# Substitutions in a nanobody against a mycobacterial glutaredoxin family protein

A methionine, long, flexible and hydrophobic, lies in a loop of the target, a glutaredoxin family protein from Mycobacteriaceae. This loop and a neighbouring helix form much of the site facing a designed nanobody.

Target sequence: MSVTATVYSKPGCPGCKWTKDLLTAHDVPVTEYDVTADPAAYDRLGAIFHDLRRGAPMSAPVTVLMSEQGVETIFGPVTREHLGPHLRAALAANAA

Starting nanobody: EVQLVESGGGLVQAGGSLRLSCVASGITLSGRYMAWYRQPPGNERDWVATIWRGSTYYADSVKGRFTVSRDNAKNTLYLQMNSLEPEDTATYYCWDFLTDIWGQGTLVTVSS

Modelled complex:
Amino acid sequence: MSVTATVYSKPGCPGCKWTKDLLTAHDVPVTEYDVTADPAAYDRLGAIFHDLRRGAPMSAPVTVLMSEQGVETIFGPVTREHLGPHLRAALAANAA
Amino acid sequence: EVQLVESGGGLVQAGGSLRLSCVASGITLSGRYMAWYRQPPGNERDWVATIWRGSTYYADSVKGRFTVSRDNAKNTLYLQMNSLEPEDTATYYCWDFLTDIWGQGTLVTVSS
Repeated sequence: MSVTATVYSKPGCPGCKWTKDLLTAHDVPVTEYDVTADPAAYDRLGAIFHDLRRGAPMSAPVTVLMSEQGVETIFGPVTREHLGPHLRAALAANAA
Repeated sequence: EVQLVESGGGLVQAGGSLRLSCVASGITLSGRYMAWYRQPPGNERDWVATIWRGSTYYADSVKGRFTVSRDNAKNTLYLQMNSLEPEDTATYYCWDFLTDIWGQGTLVTVSS
């Protein structure tokens, strides 16, 4: 069992770099969409904010983590606190 | 080259109204994720309102008083501000998410 991530990003985004670096350091596979180059990804990011963050402006990064813990959408840079539960769930599933 | 130019600011009495404009060049505004921010004197920029396609969103402090809209034919974003309060005093900026371009800002002063 594993953790995977989809990252919506923009060029020149420090939080995007931090997020990708953290995920890579924990061997989490990353699918990255540059919303400035991919109109469909831009539309998906807009829909995420429309559905989940009507009271906040659109921003990057937005990361969708998937694991045995479930799906979590994280607004802003991913932290160890976000990632920890997913990694622990994956380790527990492997041990079972 | 992308440019955003705000206008419509000025001095207004509390309870009054103003409409701000943001004229865009180098991009077509239709359907884009655009926002208004404001920077009160001596403070950081605060989010005010967002428009994306046909949807609009507002900070709690301005809900029911401010309306964001756009006129695609004029490539212009608007912010209608009603029931203005002294706390609304700020430089107002429009912003395009995709390009990260800001306008120069327009000053709104609300006197009591």

All structures and binding effects here come from computation, not experiment. Numbering is sequential along each chain and follows no antibody scheme.

The nanobody starts with all its binding loops, or CDRs, engaged. Tyr33 in CDR1 lies against target Pro57 and Met58, while CDR2 follows the target helix from Asp43 to His50. In CDR3, Phe97 sits among target Lys10, Tyr42, Leu45, Met58 and Ser59. Each round alters the working design, the best nanobody so far, and is compared with it.

## Round 1: Trp52 to Arg

Changing Trp52 to Arg in CDR2 brings a large predicted loss. The tryptophan rests on target Asp43 and Gly46, whereas the variant has no reliable bound pose. Glycine leaves a flat patch on a helix, which probably suits a broad ring better than a flexible, charged chain.

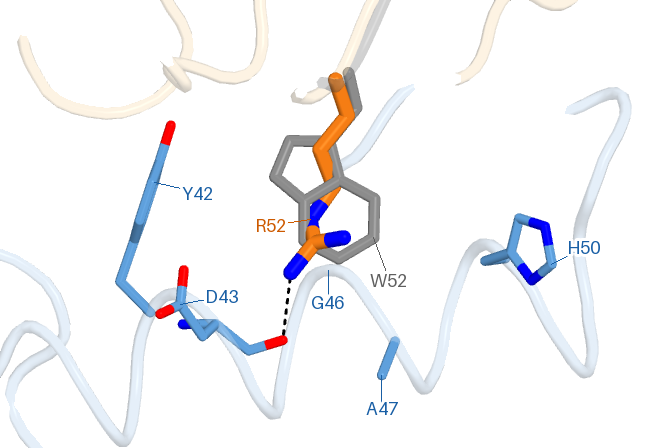
Trp52 to Arg near target Asp43 and Gly46, with the old side chain gray, the new one orange and target residues blue. These views use one predicted model apiece and draw its polar contacts as dashes; the text goes by what most predictions agree on, which may be fewer bonds.

## Round 2: Arg32 to Ile, Trp52 to Phe and Leu98 to Tyr

Together, Arg32 to Ile, Trp52 to Phe and Leu98 to Tyr are predicted to be very damaging. Beforehand, Arg32 in CDR1 grazes target Tyr42, Trp52 covers the helix, and Leu98 in CDR3 meets target Val35, Thr36 and Tyr42. The variant cannot be placed with confidence. A smaller ring at 52 or extra bulk at 98 could be responsible, but no substitution is isolated.

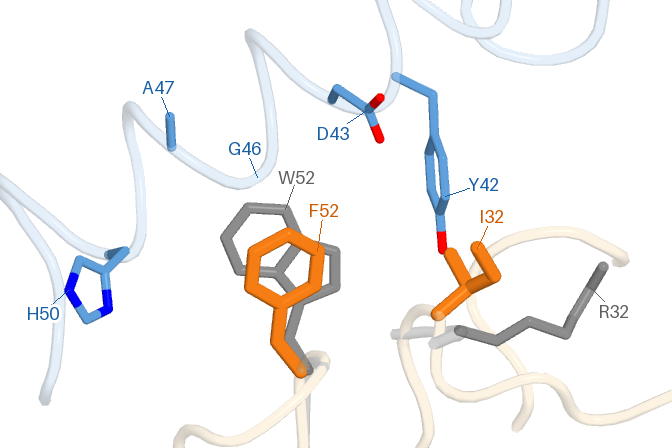
Trp52 to Phe and Arg32 to Ile, laid onto the earlier pose near target Tyr42, Asp43 and Gly46.

## Round 3: Asp100 to Asn

Asp100 to Asn, in CDR3, is expected to hurt badly. The aspartate forms a salt bridge with target Lys10. Asparagine has a similar shape without the charge, but with no dependable pose to inspect, the cause of so large an effect remains unclear.

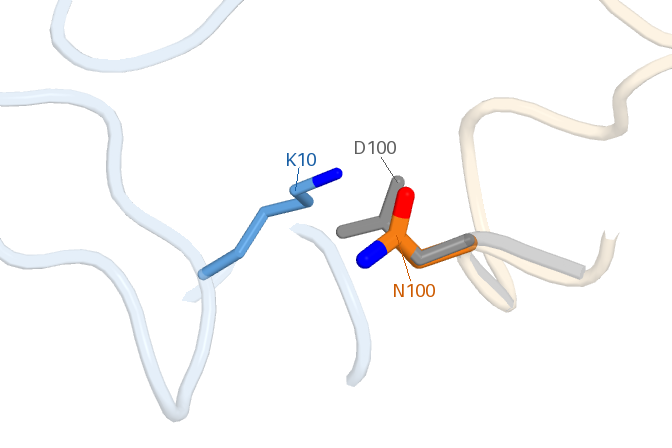
Asp100 to Asn beside target Lys10.

## Round 4: Asp100 to Tyr

Asp100 to Tyr gives a predicted gain and enters the working design. In place of the salt bridge, the tyrosine lies against target Lys10 and hydrogen bonds to the backbone of target Pro11. A lysine offers a hydrocarbon stem as well as a charge, which may explain why a ring suits it.

Contacts also shift elsewhere. Binder Tyr33 reaches target Gly46 and Phe49, and trades a hydrogen bond to the target backbone at Met58 for one at Gly55. Binder Trp47 loses its packing with target Gly55, as does binder Phe97 with target Tyr42.

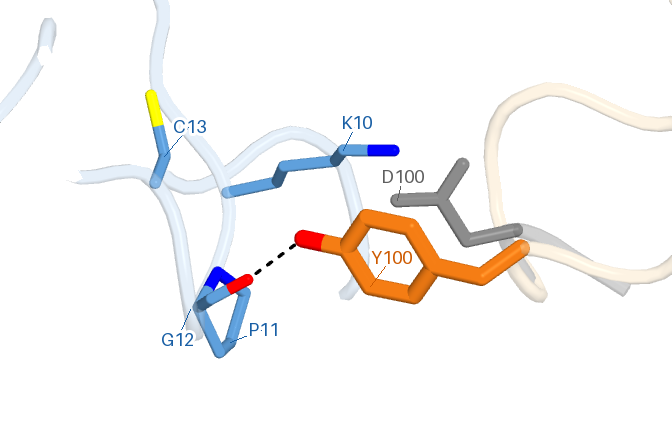
Asp100 to Tyr beside target Lys10, Pro11, Gly12 and Cys13.

## Round 5: Arg53 to Lys and Ser55 to Trp

The CDR2 pair Arg53 to Lys and Ser55 to Trp is predicted to be advantageous, and both are carried forward. Lysine preserves the salt bridge to target Asp43, while tryptophan lies against target His50, which serine hardly reaches. The added ring contact is a plausible cause, although neither substitution is tested alone.

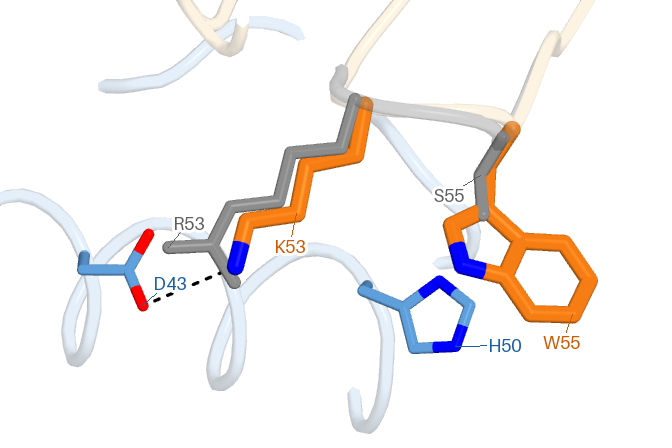
Arg53 to Lys and Ser55 to Trp with target Asp43 and His50.

## Round 6: Tyr57 to Arg and Tyr100 to Ser

A large predicted loss follows Tyr57 to Arg with Tyr100 to Ser. Tyr57 in CDR2 hydrogen bonds to target His50 and lies along target His50, Arg54 and Gly55, while Tyr100 engages target Lys10 and Pro11. No convincing complex emerges for the variant. The new arginine might be repelled by target Arg54, but the two effects cannot be separated.

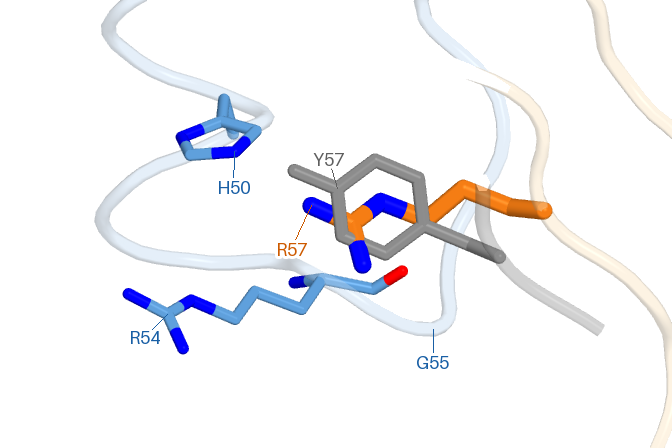
Tyr57 to Arg near target His50, Arg54 and Gly55.

## Round 7: Phe97 to Tyr

In CDR3, Phe97 to Tyr is expected to hurt. The ring still meets target Lys10, Met58 and Ser59, but the residue loses contact with target Ala60 and its backbone hydrogen bond to Lys10. The salt bridge from binder Lys53 to target Asp43 also disappears. Making room for the hydroxyl may shift the nanobody.

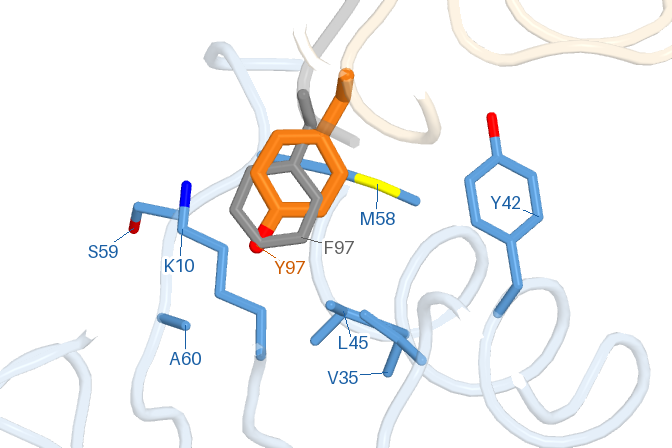
Phe97 to Tyr among target Lys10, Met58, Ser59 and Ala60.

## Round 8: Thr50 to Pro

Thr50 to Pro, in CDR2, is predicted to be highly damaging. Threonine touches target Gly55 and hydrogen bonds to its backbone, whereas proline, which cannot donate a hydrogen bond, only brushes target Pro57. Binder Tyr33 also loses contacts with target Gly46, Phe49 and Gly55. New contacts from binder Tyr33 and Trp47 to the target loop apparently do not compensate.

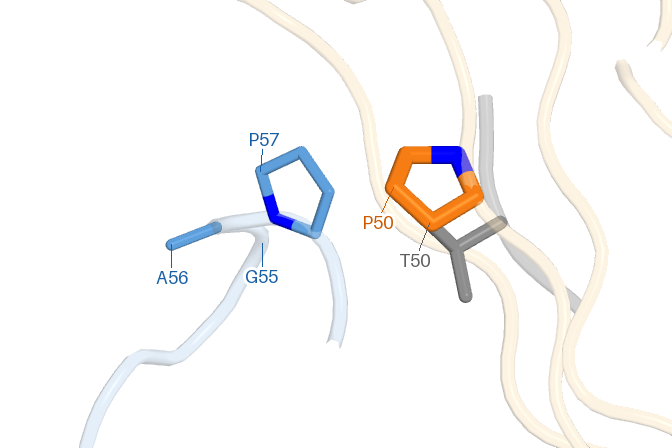
Thr50 to Pro beside target Gly55, Ala56 and Pro57.

## Round 9: Tyr33 to Thr

Tyr33 to Thr produces a large predicted loss. This CDR1 tyrosine stretches from target Gly46 and Phe49 to Pro57 and Met58, and hydrogen bonds to the target backbone at Gly55 and Ala56. The variant has no trustworthy pose, perhaps because a short, polar side chain offers too little hydrophobic surface here.

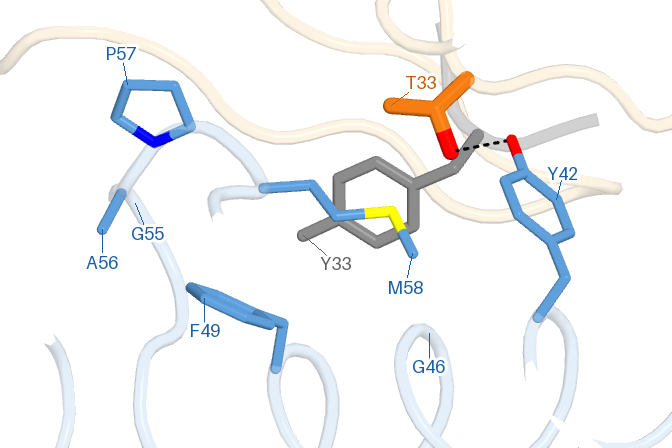
Tyr33 to Thr near target Gly46, Phe49 and Gly55 through Met58.

## Round 10: Tyr33 to Phe

Tyr33 to Phe is expected to hurt greatly. The residue keeps its backbone hydrogen bond to target Tyr42 and still meets target Pro57 and Met58. However, it loses the hydrogen bonds to target Gly55 and Ala56 and the packing against target Gly46 and Phe49. An aromatic ring here seems to need the hydroxyl to seat it.

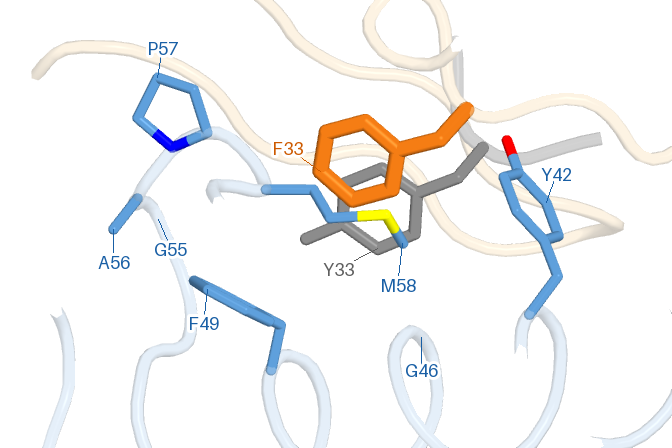
Tyr33 to Phe near target Tyr42 and Gly55 through Met58.

## Round 11: Tyr100 to Leu

Tyr100 to Leu is predicted to be tolerated, with essentially no change, so the working design keeps tyrosine. Leucine only skims target Lys10 and makes no hydrogen bond to target Pro11. Those tyrosine contacts therefore appear dispensable, and may not be what drives the predicted gain in round 4.

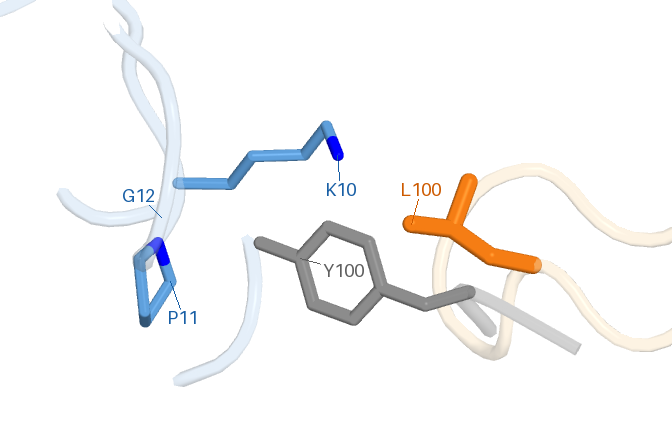
Tyr100 to Leu beside target Lys10, Pro11 and Gly12.

## Round 12: Tyr33 to Ile, Trp95 to Phe and Leu98 to Lys

Combining Tyr33 to Ile, Trp95 to Phe and Leu98 to Lys leads to a large predicted loss. In the working design, Tyr33 spans the target's helix and loop, Trp95 in CDR3 rests on target Pro57, and Leu98 meets target Val35, Thr36 and Tyr42. The variant's placement is too uncertain for its contacts to show which substitution matters.

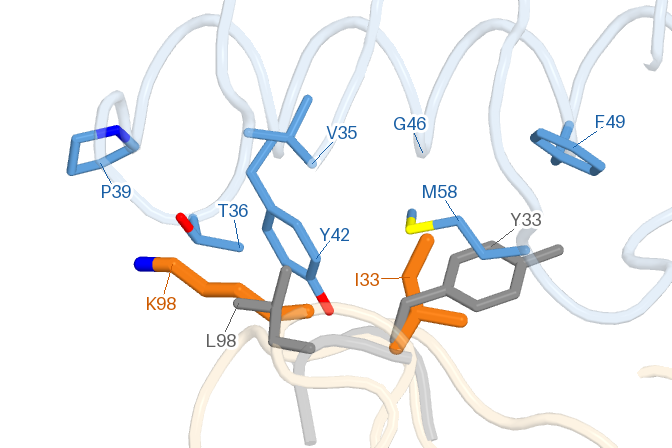
Tyr33 to Ile and Leu98 to Lys, laid onto the earlier pose near target Thr36, Tyr42 and Met58.

## Round 13: Tyr33 to Leu

Tyr33 to Leu is predicted to be damaging. Leucine retains the backbone hydrogen bond to target Tyr42 and touches target Met58, but gives up the tyrosine's other contacts. In the binder framework, Tyr37 leaves target Pro57 and Trp47 gains target Ala56. Aliphatic packing seems to replace part of what the tyrosine supplies.

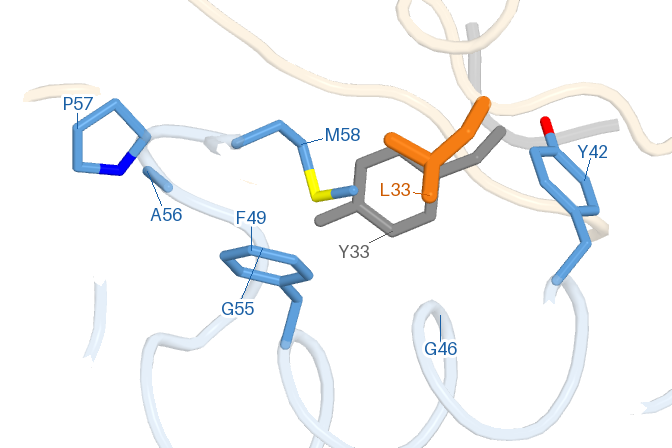
Tyr33 to Leu near target Tyr42, Pro57 and Met58.

## Round 14: Tyr33 to Asp

With Tyr33 to Asp, the predicted loss is large, and no credible bound arrangement remains. Where the ring lies near target Phe49, Pro57 and Met58, a carboxylate would probably shed water without finding a compensating charge.

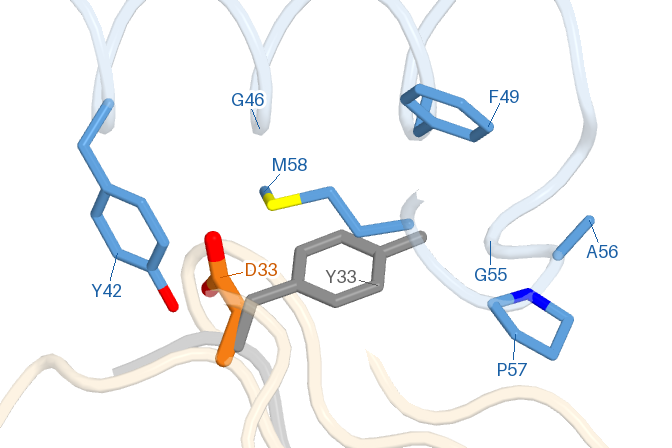
Tyr33 to Asp, laid onto the earlier pose near target Phe49, Pro57 and Met58.

## Round 15: Tyr33 to Ile, Leu98 to Lys and Tyr100 to Gly

Tyr33 to Ile, Leu98 to Lys and Tyr100 to Gly together bring a large predicted gain, and all three join the working design. Ile33 gives up the hydrogen bonds to the target loop but fits against target Tyr42 and Met58, keeping its backbone bond to Tyr42. Lys98 lies along target Thr36 and Tyr42 and loses Val35, while Gly100 makes no lasting contact.

Binder Thr50 moves from target Gly55 to Met58, binder Trp47 picks up target Gly55 and Ala56, and binder Tyr37 leaves target Pro57. Closer packing around the methionine may explain the result. Round 12 shares Ile33 and Lys98 but has Phe95 and Tyr100, so the contrast lies with position 95, position 100 or both.

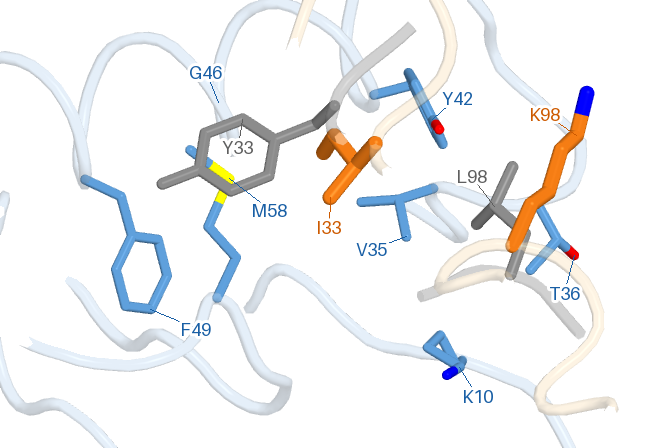
Tyr33 to Ile and Leu98 to Lys near target Thr36, Tyr42 and Met58.

## Round 16: Arg32 to Leu, Ile33 to Val and Phe97 to Tyr

Arg32 to Leu, Ile33 to Val and Phe97 to Tyr are jointly expected to hurt severely. Leu32 meets target Tyr42 more fully than arginine does, and Val33 keeps the isoleucine's partners. Tyr97 adds a hydrogen bond to the backbone of target Ser59 but loses target Val35. Binder Thr50, Trp52 and Tyr57 all come away from target Met58, which may outweigh the additions, though no single substitution can be blamed.

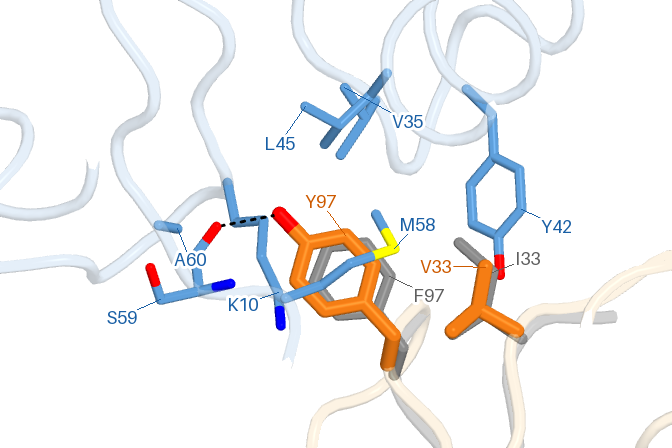
Phe97 to Tyr and Ile33 to Val among target Tyr42, Met58 and Ser59.

## Round 17: Ile33 to Thr and Trp55 to Phe

Pairing Ile33 to Thr with Trp55 to Phe is predicted to be very damaging. Thr33 still touches target Met58 but exchanges packing against target Tyr42 for an extra hydrogen bond to it. Phe55, like tryptophan, meets target His50. Binder Thr50, Trp52 and Tyr57 again lose the methionine, suggesting a similar loosening from either or both substitutions.

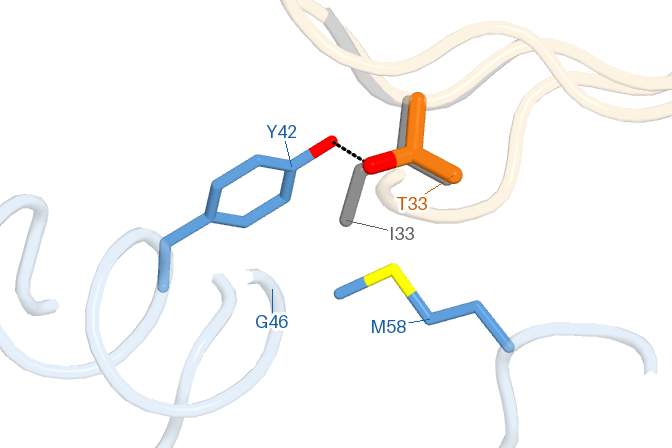
Ile33 to Thr near target Tyr42, Gly46 and Met58.

## Round 18: Ile33 to Val and Trp95 to Val

Ile33 to Val with Trp95 to Val gives a large predicted loss and leaves the pose unresolved. Ile33 lies against target Tyr42 and Met58, whereas Trp95 now only grazes target Lys10 and Met58. The tryptophan may support the nanobody's own structure, but shortening position 33 could also account for the result.

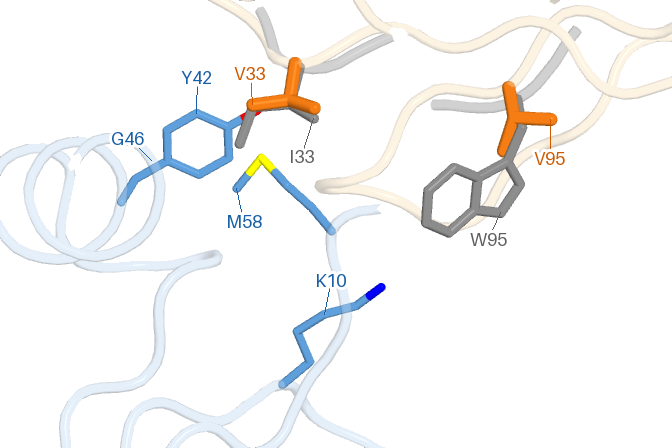
Ile33 to Val and Trp95 to Val near target Lys10, Tyr42 and Met58.

## Round 19: Ile33 to Phe

Ile33 to Phe is expected to hurt greatly. The ring meets target Pro57 and Met58 but does not pack against target Tyr42, although the backbone hydrogen bond survives. Binder Thr50, Trp52 and Tyr57 lose target Met58, this time through a single substitution. The shape at position 33 thus appears to govern how closely CDR2 approaches the methionine.

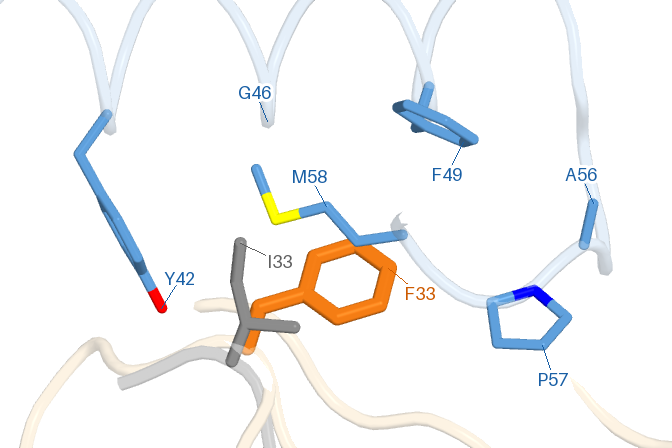
Ile33 to Phe near target Tyr42, Pro57 and Met58.

## The resulting nanobody

The best design overall comes from round 15 and shows a large predicted gain over the start, with a confidently modelled interface. It carries Tyr33 to Ile, Arg53 to Lys, Ser55 to Trp, Leu98 to Lys and Asp100 to Gly.

Final nanobody: EVQLVESGGGLVQAGGSLRLSCVASGITLSGRIMAWYRQPPGNERDWVATIWKGWTYYADSVKGRFTVSRDNAKNTLYLQMNSLEPEDTATYYCWDFKTGIWGQGTLVTVSS

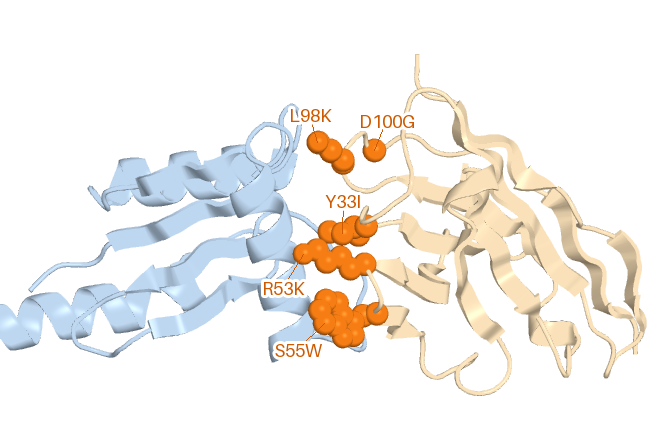
The final complex, with the target pale blue, the binder pale orange and side chains that differ from the start as orange spheres.

## What this target wants from a binder

The predictions favor close hydrophobic packing around target Met58 and Tyr42. Binder Ile33 and Phe97 touch both, while binder Thr50, Trp52 and Tyr57 close around the methionine and framework Trp47 covers the adjoining loop. Isoleucine at 33 is favored in company with Trp95, Lys98 and Gly100, and is untested alone.

Along the target helix, the favored binder has a broad tryptophan ring at 52 over Gly46, a positive charge at 53 opposite Asp43, and aromatic side chains at 55 and 57 against His50. Binder position 100 needs neither a salt bridge nor any steady contact.

The predictions argue against arginine at 52, proline at 50, tyrosine at 97, asparagine at 100, and small polar residues, leucine or phenylalanine at 33. Replacing Trp95 also looks risky, though that evidence comes only from combined substitutions. Once the target's methionine is enclosed, an extra hydrogen bond is not expected to repay loosening the packing around it.